Nanobody design against a Sulfurimonas cyclic nucleotide-binding domain

The target was a cyclic nucleotide-binding domain-containing protein from Sulfurimonas.

Target sequence: MDMSVFEFYDKLEQPAKDFLKMRLHPVEAPADTLLFNQGDVCDSVLFLTSGEIKLTKQTEDNQEELLYTLQAGKQCIVNTASTLSQTPAIATATSTTDITGYILDMYSLQDLTKRSEPYMNYIFSIYTLDCKN

Starting nanobody, numbered sequentially along the chain: EVQLVESGGGLVQPGGSLRLSCAASGFLFSFYKMAWFRQAPGKEREFVAESRSGGSPNYGASVVGRFTMSRDDSKNTVYLQMNSLRAEDTAVYYCAAPTLFVRISSASYWGQGTLVTVSS

Modelled complex:
Amino acid sequence: MDMSVFEFYDKLEQPAKDFLKMRLHPVEAPADTLLFNQGDVCDSVLFLTSGEIKLTKQTEDNQEELLYTLQAGKQCIVNTASTLSQTPAIATATSTTDITGYILDMYSLQDLTKRSEPYMNYIFSIYTLDCKN
Amino acid sequence: EVQLVESGGGLVQPGGSLRLSCAASGFLFSFYKMAWFRQAPGKEREFVAESRSGGSPNYGASVVGRFTMSRDDSKNTVYLQMNSLRAEDTAVYYCAAPTLFVRISSASYWGQGTLVTVSS
């Protein structure tokens, strides 16, 4: 397991790091892989370690709008919000390169947010950045 | 293009067995959870079974102990072995493919279905 690309990881308590070592599962996919559609309810989150993912939204006039591009070392706010709140994703996520990363299930994510203040602060920070944009 | 094609449905007597297959193409099979759903006439679609690569299947309460799901990642195929069939198992059976990140009830890709009729 290599989470060094995530700035928050070094701030975690050792029990939270150990928890992640037990619960994270490696994943990889080629470019142009659909991760989830707008409207899907997510139950797992991706920690992207290499590659790039685009987030797009279908507008009311059936046009496709790019919302943002996710780089390695970031969690996707769309994926994370849908997973934590169990609400429909507001965008479609598709890989634009070959990607690697880790997947964490909803229950492990919920447990982590309840038990790790540094991780909770990180989650709050990604929502704050989205609000400023 | 993603395609899911179910087969193996038919007419069977109560207590009998059938094996359904779902051939998948157009996507990275190991990246997807695979699932079976069914819909009887006039009823809502019901979860039957799900499996991911390397994981043990989960089953709906109405079929646990009677149905067994398996997958063969080398053939991009999932199977549903249905034993001890009952009249209430009569339905169109659908194969579905949500990604690893998506709750199974929100699946984005569905097959056309295969009809199973259990009749004495």
């Amino acid at each position: 397991m290599d989470m060094s690309v995530f700035e928050f990881y070094d701030k975690l308590e050792q029990p939270a790091k150990d928890f992640l070592k037990m619960r994270l599962h490696p994943v990889e996919a080629p470019a142009d892989t659909l991760l989830f559609n707008q409207g899907d309810v997510c139950d797992s989150v991706l920690f992207l370690t290499s590659g790039e993912i685009k987030l797009t939204k279908q507008t009311e006039d059936n046009q496709e709008e790019l919302l943002y591009t996710l780089q390695a070392g970031k969690q996707c706010i769309v994926n994370t919000a849908s997973t934590l709140s169990q609400t429909p994703a507001i965008a479609t996520a598709t890989s634009t390169t070959d990607i690697t990363g880790y997947i964490l299930d909803m229950y492990s994510l919920q447990d982590l947010t309840k038990r790790s203040e540094p991780y909770m602060n990180y989650i709050f920070s990604i929502y704050t950045l989205d609000c400023k944009n | 293009e993603v395609q899911l094609v179910e087969s193996g449905g038919g007419l069977v007597q109560p207590g009998g067995s059938l094996r359904l297959s779902c051939a998948a193409s157009g996507f990275l099979f190991s990246f997807y959870k695979m699932a079976w759903f069914r819909q009887a006439p006039g009823k809502e679609r019901e979860f039957v079974a799900e499996s991911r690569s390397g994981g043990s299947p989960n089953y709906g309460a109405s079929v646990v102990g009677r149905f067994t799901m398996s997958r063969d990642d080398s053939k991009n195929t999932v199977y549903l072995q249905m034993n001890s069939l009952r009249a209430e198992d009569t339905a169109v059976y659908y194969c579905a493919a949500p990604t690893l990140f998506v709750r199974i009830s929100s699946a984005s890709y569905w097959g056309q279905g295969t009809l199973v009729t259990v009749s004495s």

All structures and binding outcomes described here came from computation, and none was measured.

The first step was L100->F + Y109->F, both in the nanobody's CDR3. L100 lay against target I103, while Y109 only grazed target L34. Predicted affinity fell, and the starting design remained the reference, the best design so far. The variant could not be placed reliably on the target, so neither its contacts nor the responsible mutation could be identified.

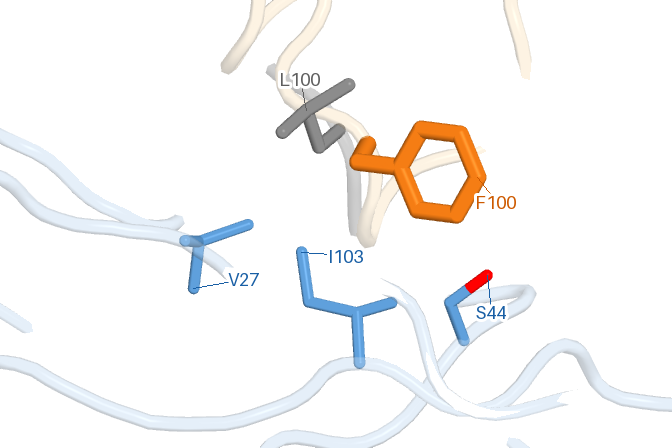
L100->F near target V27, S44 and I103, with the old side chain in gray, the new one in orange and target residues in blue. The close-ups each come from a single predicted structure, whose polar contacts are dashed; the text goes by what most predictions agree on, which may be fewer bonds.

The next step combined F31->Y + Y32->L + L100->Q + V102->W. In CDR1, F31 rested on target A29, T33 and L35, and Y32 brushed L34. In CDR3, L100 met target I103 and V102 met F36 and D40. This was a much poorer predicted binder, again without a dependable pose. Added polarity at 31 and 100 or added bulk at 102 could each have disturbed a nonpolar contact.

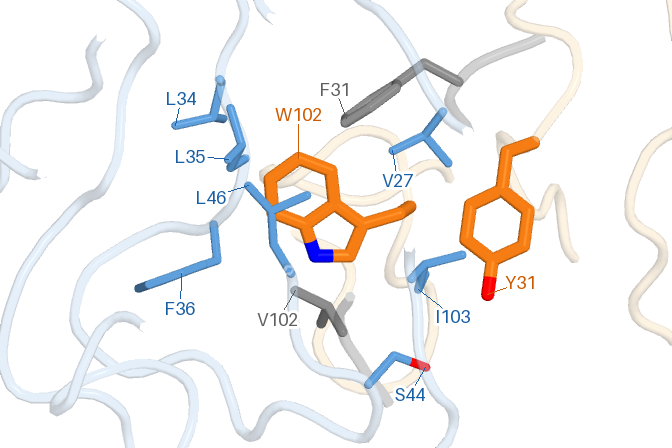
V102->W and F31->Y, laid onto the earlier design's pose, near target V27, L34, L35, F36 and I103.

S106->D changed a CDR3 serine that sat against target D40 and hydrogen-bonded to the backbone of V41. Predicted affinity rose, and this design became the reference. The aspartate kept the hydrogen bond but no longer packed against D40. The contacts did not explain the gain, since a negative charge near a target aspartate would ordinarily be unfavorable.

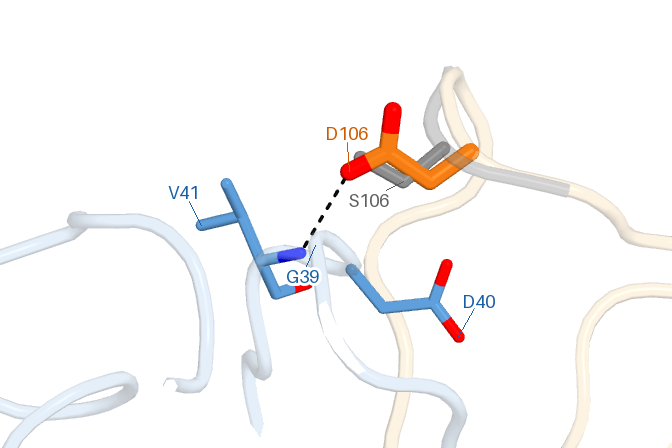
S106->D beside target G39, D40 and V41.

S56->N + F101->L paired a CDR2 position that had no lasting target contact with a central one in CDR3. The F101 ring lay among target L35, S44, V45, L46 and I103, and its backbone hydrogen-bonded to those of D43 and S44. The result was a poorer predicted binder. N56 stayed clear of the target. L101 kept the backbone bonds, added one to L35 and reached F36, but lost its packing against L35 and V45. Nearby contacts shifted too, with nanobody F31 leaving target T33 and L35 for E28.

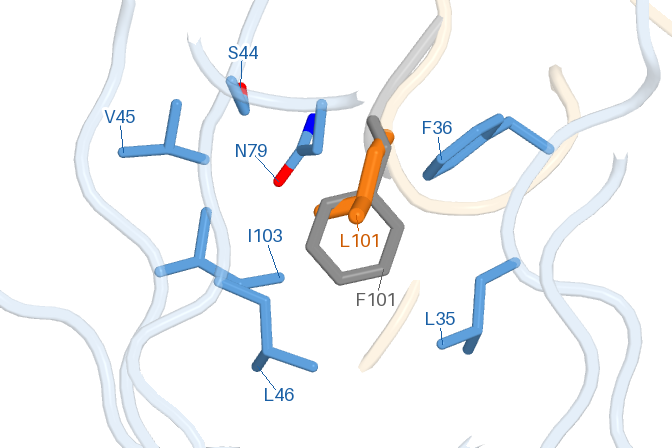
F101->L among target L35, F36, S44, V45, L46 and I103.

F101->L was then made alone, removing the same ring from the patch around target L35, V45 and L46. Predicted affinity again fell. The leucine made the same contacts as in the previous step, and nanobody F31 again moved off T33 and L35. The mutation at 56 was therefore not needed for the loss. With this loop, leucine apparently seated the nanobody less well against the hydrophobic patch.

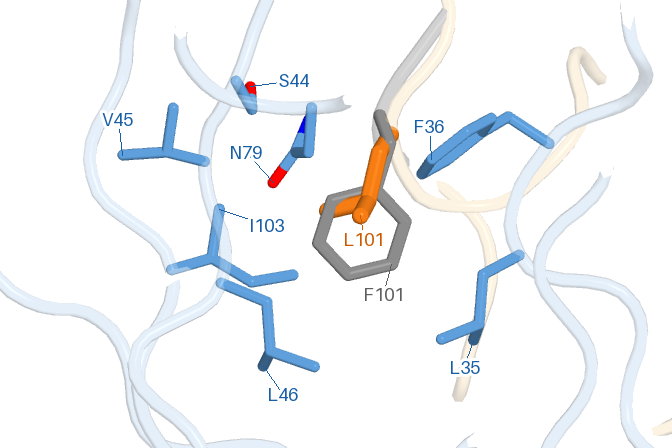
F101->L with target L35, F36, S44, V45, L46 and I103 around it.

K33->N replaced the CDR1 lysine that formed a salt bridge with target D43. It gave a poorer predicted binder. The shorter, neutral asparagine made no persistent contact, which probably left D43 short of a positive partner.

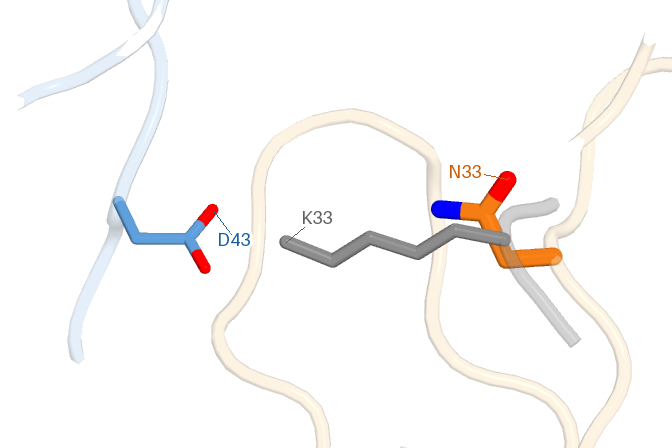
K33->N opposite target D43.

K33->R put a different positive side chain in place of the lysine paired with target D43. Predicted affinity dropped. Arginine kept the salt bridge, but nanobody F101 lost its side-chain contact with target S44. Charge alone was evidently insufficient, and the larger guanidinium group may have nudged CDR3.

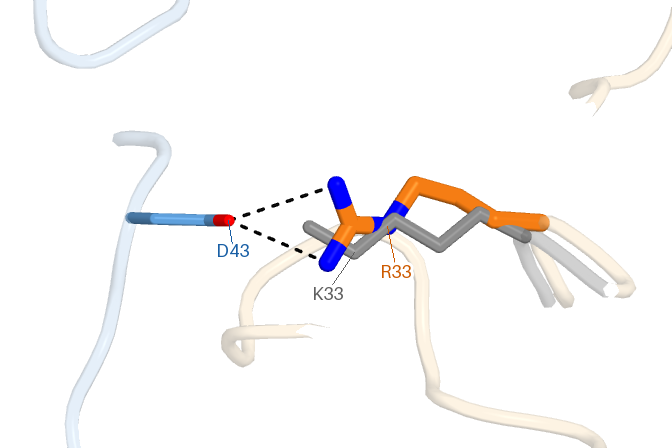
K33->R opposite target D43.

V102->Y altered the CDR3 valine that fitted against target F36 and D40. Predicted affinity fell sharply, and no reliable pose emerged. Together with the earlier variant carrying tryptophan here, this suggested little room for a large aromatic side chain.

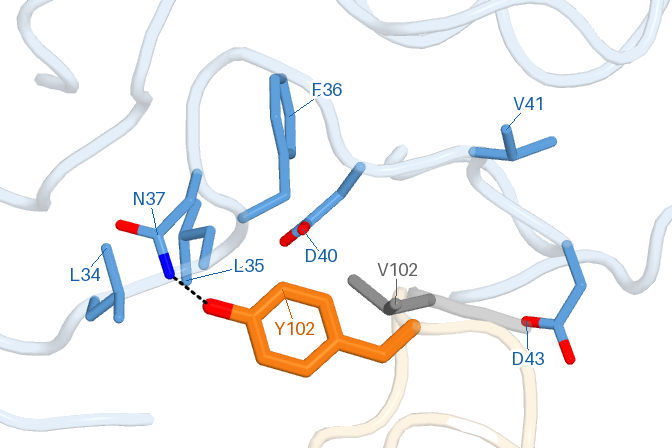
V102->Y near target L34, L35, F36, N37 and D40.

K33->N + G54->S changed both the lysine bridging to target D43 and a CDR2 glycine with no regular target contact. This was a poorer predicted binder than the reference. The salt bridge disappeared, and S54 only skimmed target H25, seemingly too little to compensate.

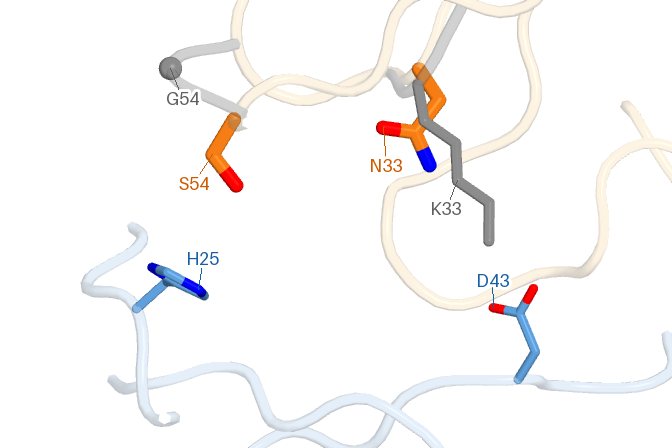
K33->N and G54->S with target H25 and D43.

R103->K changed a CDR3 arginine that lay along target V41 and D43 and shared a backbone hydrogen bond with V41. Predicted affinity declined. Lysine kept both kinds of contact with V41 and hydrogen-bonded to target Q86, but no longer touched D43. Arginine's longer reach and flat end may have covered this surface better.

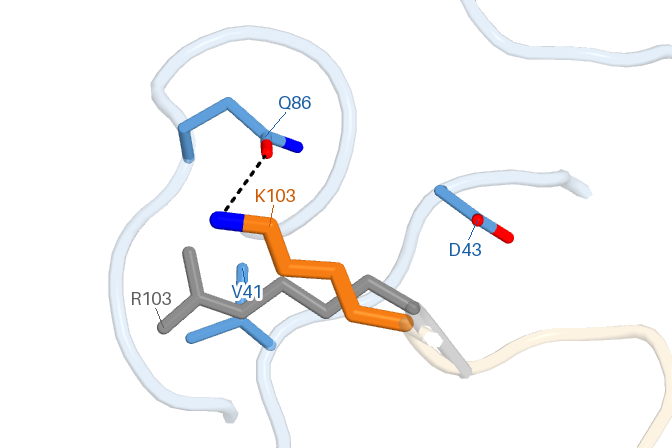
R103->K near target V41, D43 and Q86.

P98->A + F101->L came next. P98, near the start of CDR3, had no sustained contact with the target, while F101 occupied the patch formed by target L35, S44, V45, L46 and I103. The pair made a much better predicted binder and became the reference. A98 also stayed off the target. L101 now touched V45 as well as F36, S44, L46 and I103, and kept the backbone bonds to D43 and S44. Nanobody F31 lost A29 but held T33 and L35. Because F101->L alone had lowered predicted affinity, P98->A made the difference in the leucine background, possibly by freeing the loop to settle. It was not tested with F101.

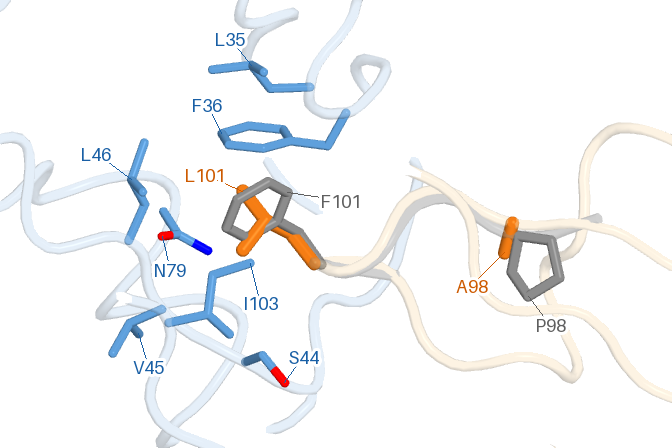
F101->L and P98->A, with target L35, F36, S44, V45, L46 and I103.

K33->N was repeated on the new reference, where the lysine still bridged to target D43. Predicted affinity was essentially unchanged, and the mutation was not carried forward at this step. N33 made no lasting contact, but R52 in CDR2 took over the salt bridge and hydrogen-bonded to target S44, while nanobody F31 regained A29. This replacement partner for D43 probably explained why the lysine had become dispensable.

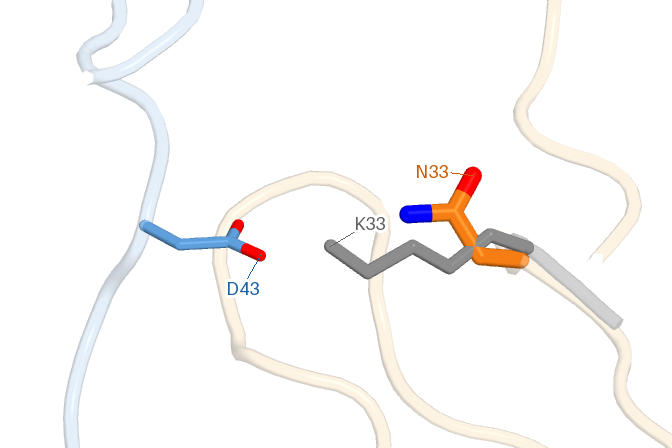
K33->N and target D43.

F31->I + R52->Y changed the CDR1 ring resting on target T33 and L35, and the CDR2 arginine that in the reference touched and hydrogen-bonded to target H25. The variant was a poorer predicted binder. I31 reached only T33, and Y52 stayed against H25 without the hydrogen bond. Either loss could have contributed.

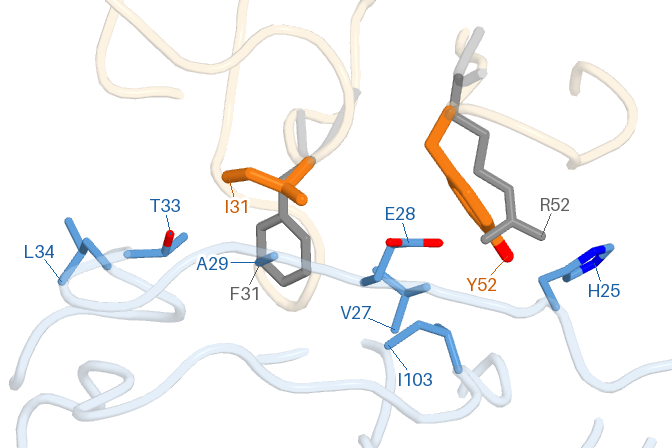
F31->I and R52->Y near target H25, V27, A29 and T33.

L101->Y + V102->Y replaced adjacent CDR3 residues. L101 sat among target F36, S44, V45, L46 and I103, with backbone bonds to D43 and S44, and V102 touched F36 and D40. Predicted affinity fell steeply. The nanobody adopted a different pose, with Y101 against target M106 and Y102 making no stable contact. The rings probably did not fit the original site, although V102->Y alone had already been very costly on an earlier reference.

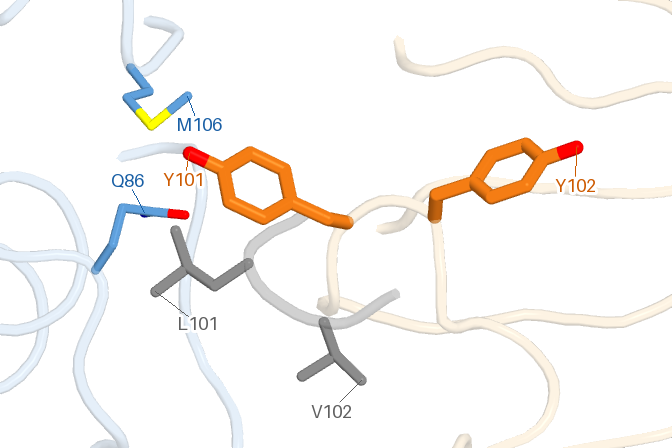
L101->Y and V102->Y near target Q86 and M106, with the old binder laid onto the new pose.

Y32->H + K33->N + G54->S + L101->V spanned all three CDRs. Y32 and G54 had no consistent target contact, K33 paired with target D43, and L101 filled the patch around target F36, V45, L46 and I103. Predicted affinity rose, making this the reference. H32 and N33 stayed off the target, while S54 settled against H25. Nanobody R52 again engaged D43 and S44, and F31 recovered A29. V101 touched only F36 and S44 but preserved the backbone bonds. Valine's preference for an extended backbone may have suited that pairing, though no single mutation could be credited.

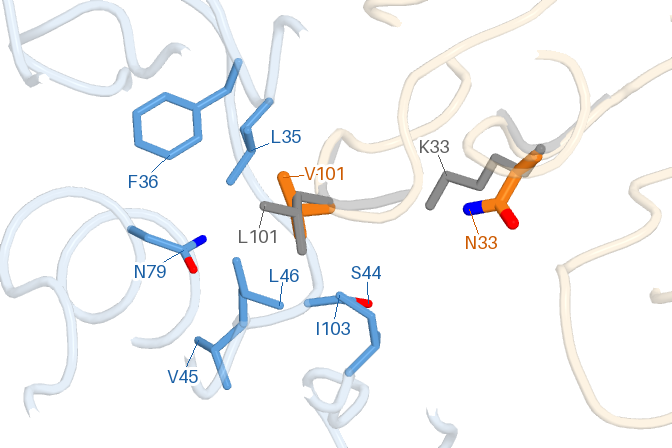
L101->V and K33->N, with target L35, F36, S44, V45, L46 and I103.

S53->G + S54->D + T99->S + L100->Y followed. Both CDR2 serines lay against target H25. In CDR3, T99 rested on target L35 and hydrogen-bonded to its backbone, and L100 touched target V27 and I103. This was a far poorer predicted binder. G53 lost H25, whereas D54 kept it. S99 retained the hydrogen bond but, lacking threonine's methyl group, lost the packing. Y100 added H25 to the leucine's contacts, while nanobody F31 came away from A29 and T33. The larger ring may have displaced CDR1, but the mutations were not separated.

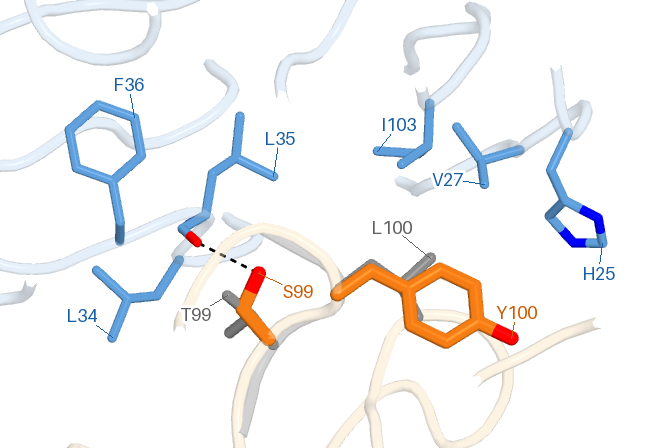
L100->Y and T99->S near target H25, V27, L35 and I103.

R103->E reversed the charge of the CDR3 residue lying along target V41 and D43. Predicted affinity fell. Glutamate kept the backbone bond to V41 and stayed against D43, but lost its side-chain contact with V41. That loss and repulsion from D43 were both plausible causes.

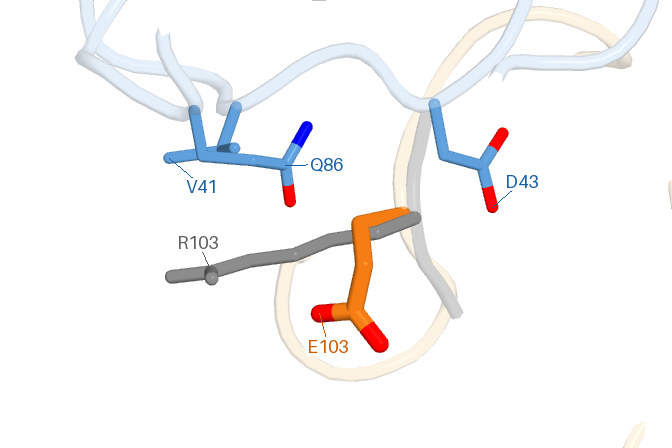
R103->E near target V41, D43 and Q86.

The best design overall carried Y32->H + K33->N + G54->S + P98->A + F101->V + S106->D. It was a much better predicted binder than the start, with a confidently modelled interface.

Final nanobody: EVQLVESGGGLVQPGGSLRLSCAASGFLFSFHNMAWFRQAPGKEREFVAESRSSGSPNYGASVVGRFTMSRDDSKNTVYLQMNSLRAEDTAVYYCAAATLVVRISDASYWGQGTLVTVSS

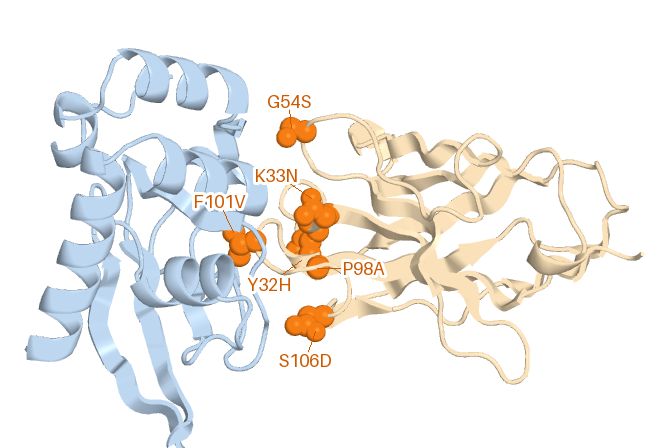
The final complex, with the target in pale blue, the nanobody in pale orange and side chains that differ from the start as orange spheres.

The predictions favored a CDR3 whose backbone paired with target V41, D43 and S44 through nanobody positions 101 and 103. Position 101 needed a hydrophobic side chain matched to the loop, with leucine or valine appearing in the best designs once alanine had replaced P98. Position 102 favored a compact valine against target F36 and D40. Arginine at 103 did better than lysine or glutamate, and aspartate at 106 did better than serine despite lying close to target D40.

Around that core, the favored designs kept nanobody F31, T99 and L100 over the largely nonpolar surface of target V27, A29, T33, L35 and I103, although these positions were changed only in combinations. They also gave target D43 a positive partner, either K33 or R52, and the best placed serines at 53 and 54 against target H25. The predictions argued most strongly against a large aromatic residue at 102, and also against arginine at 33 or removing the salt bridge to D43 without a replacement.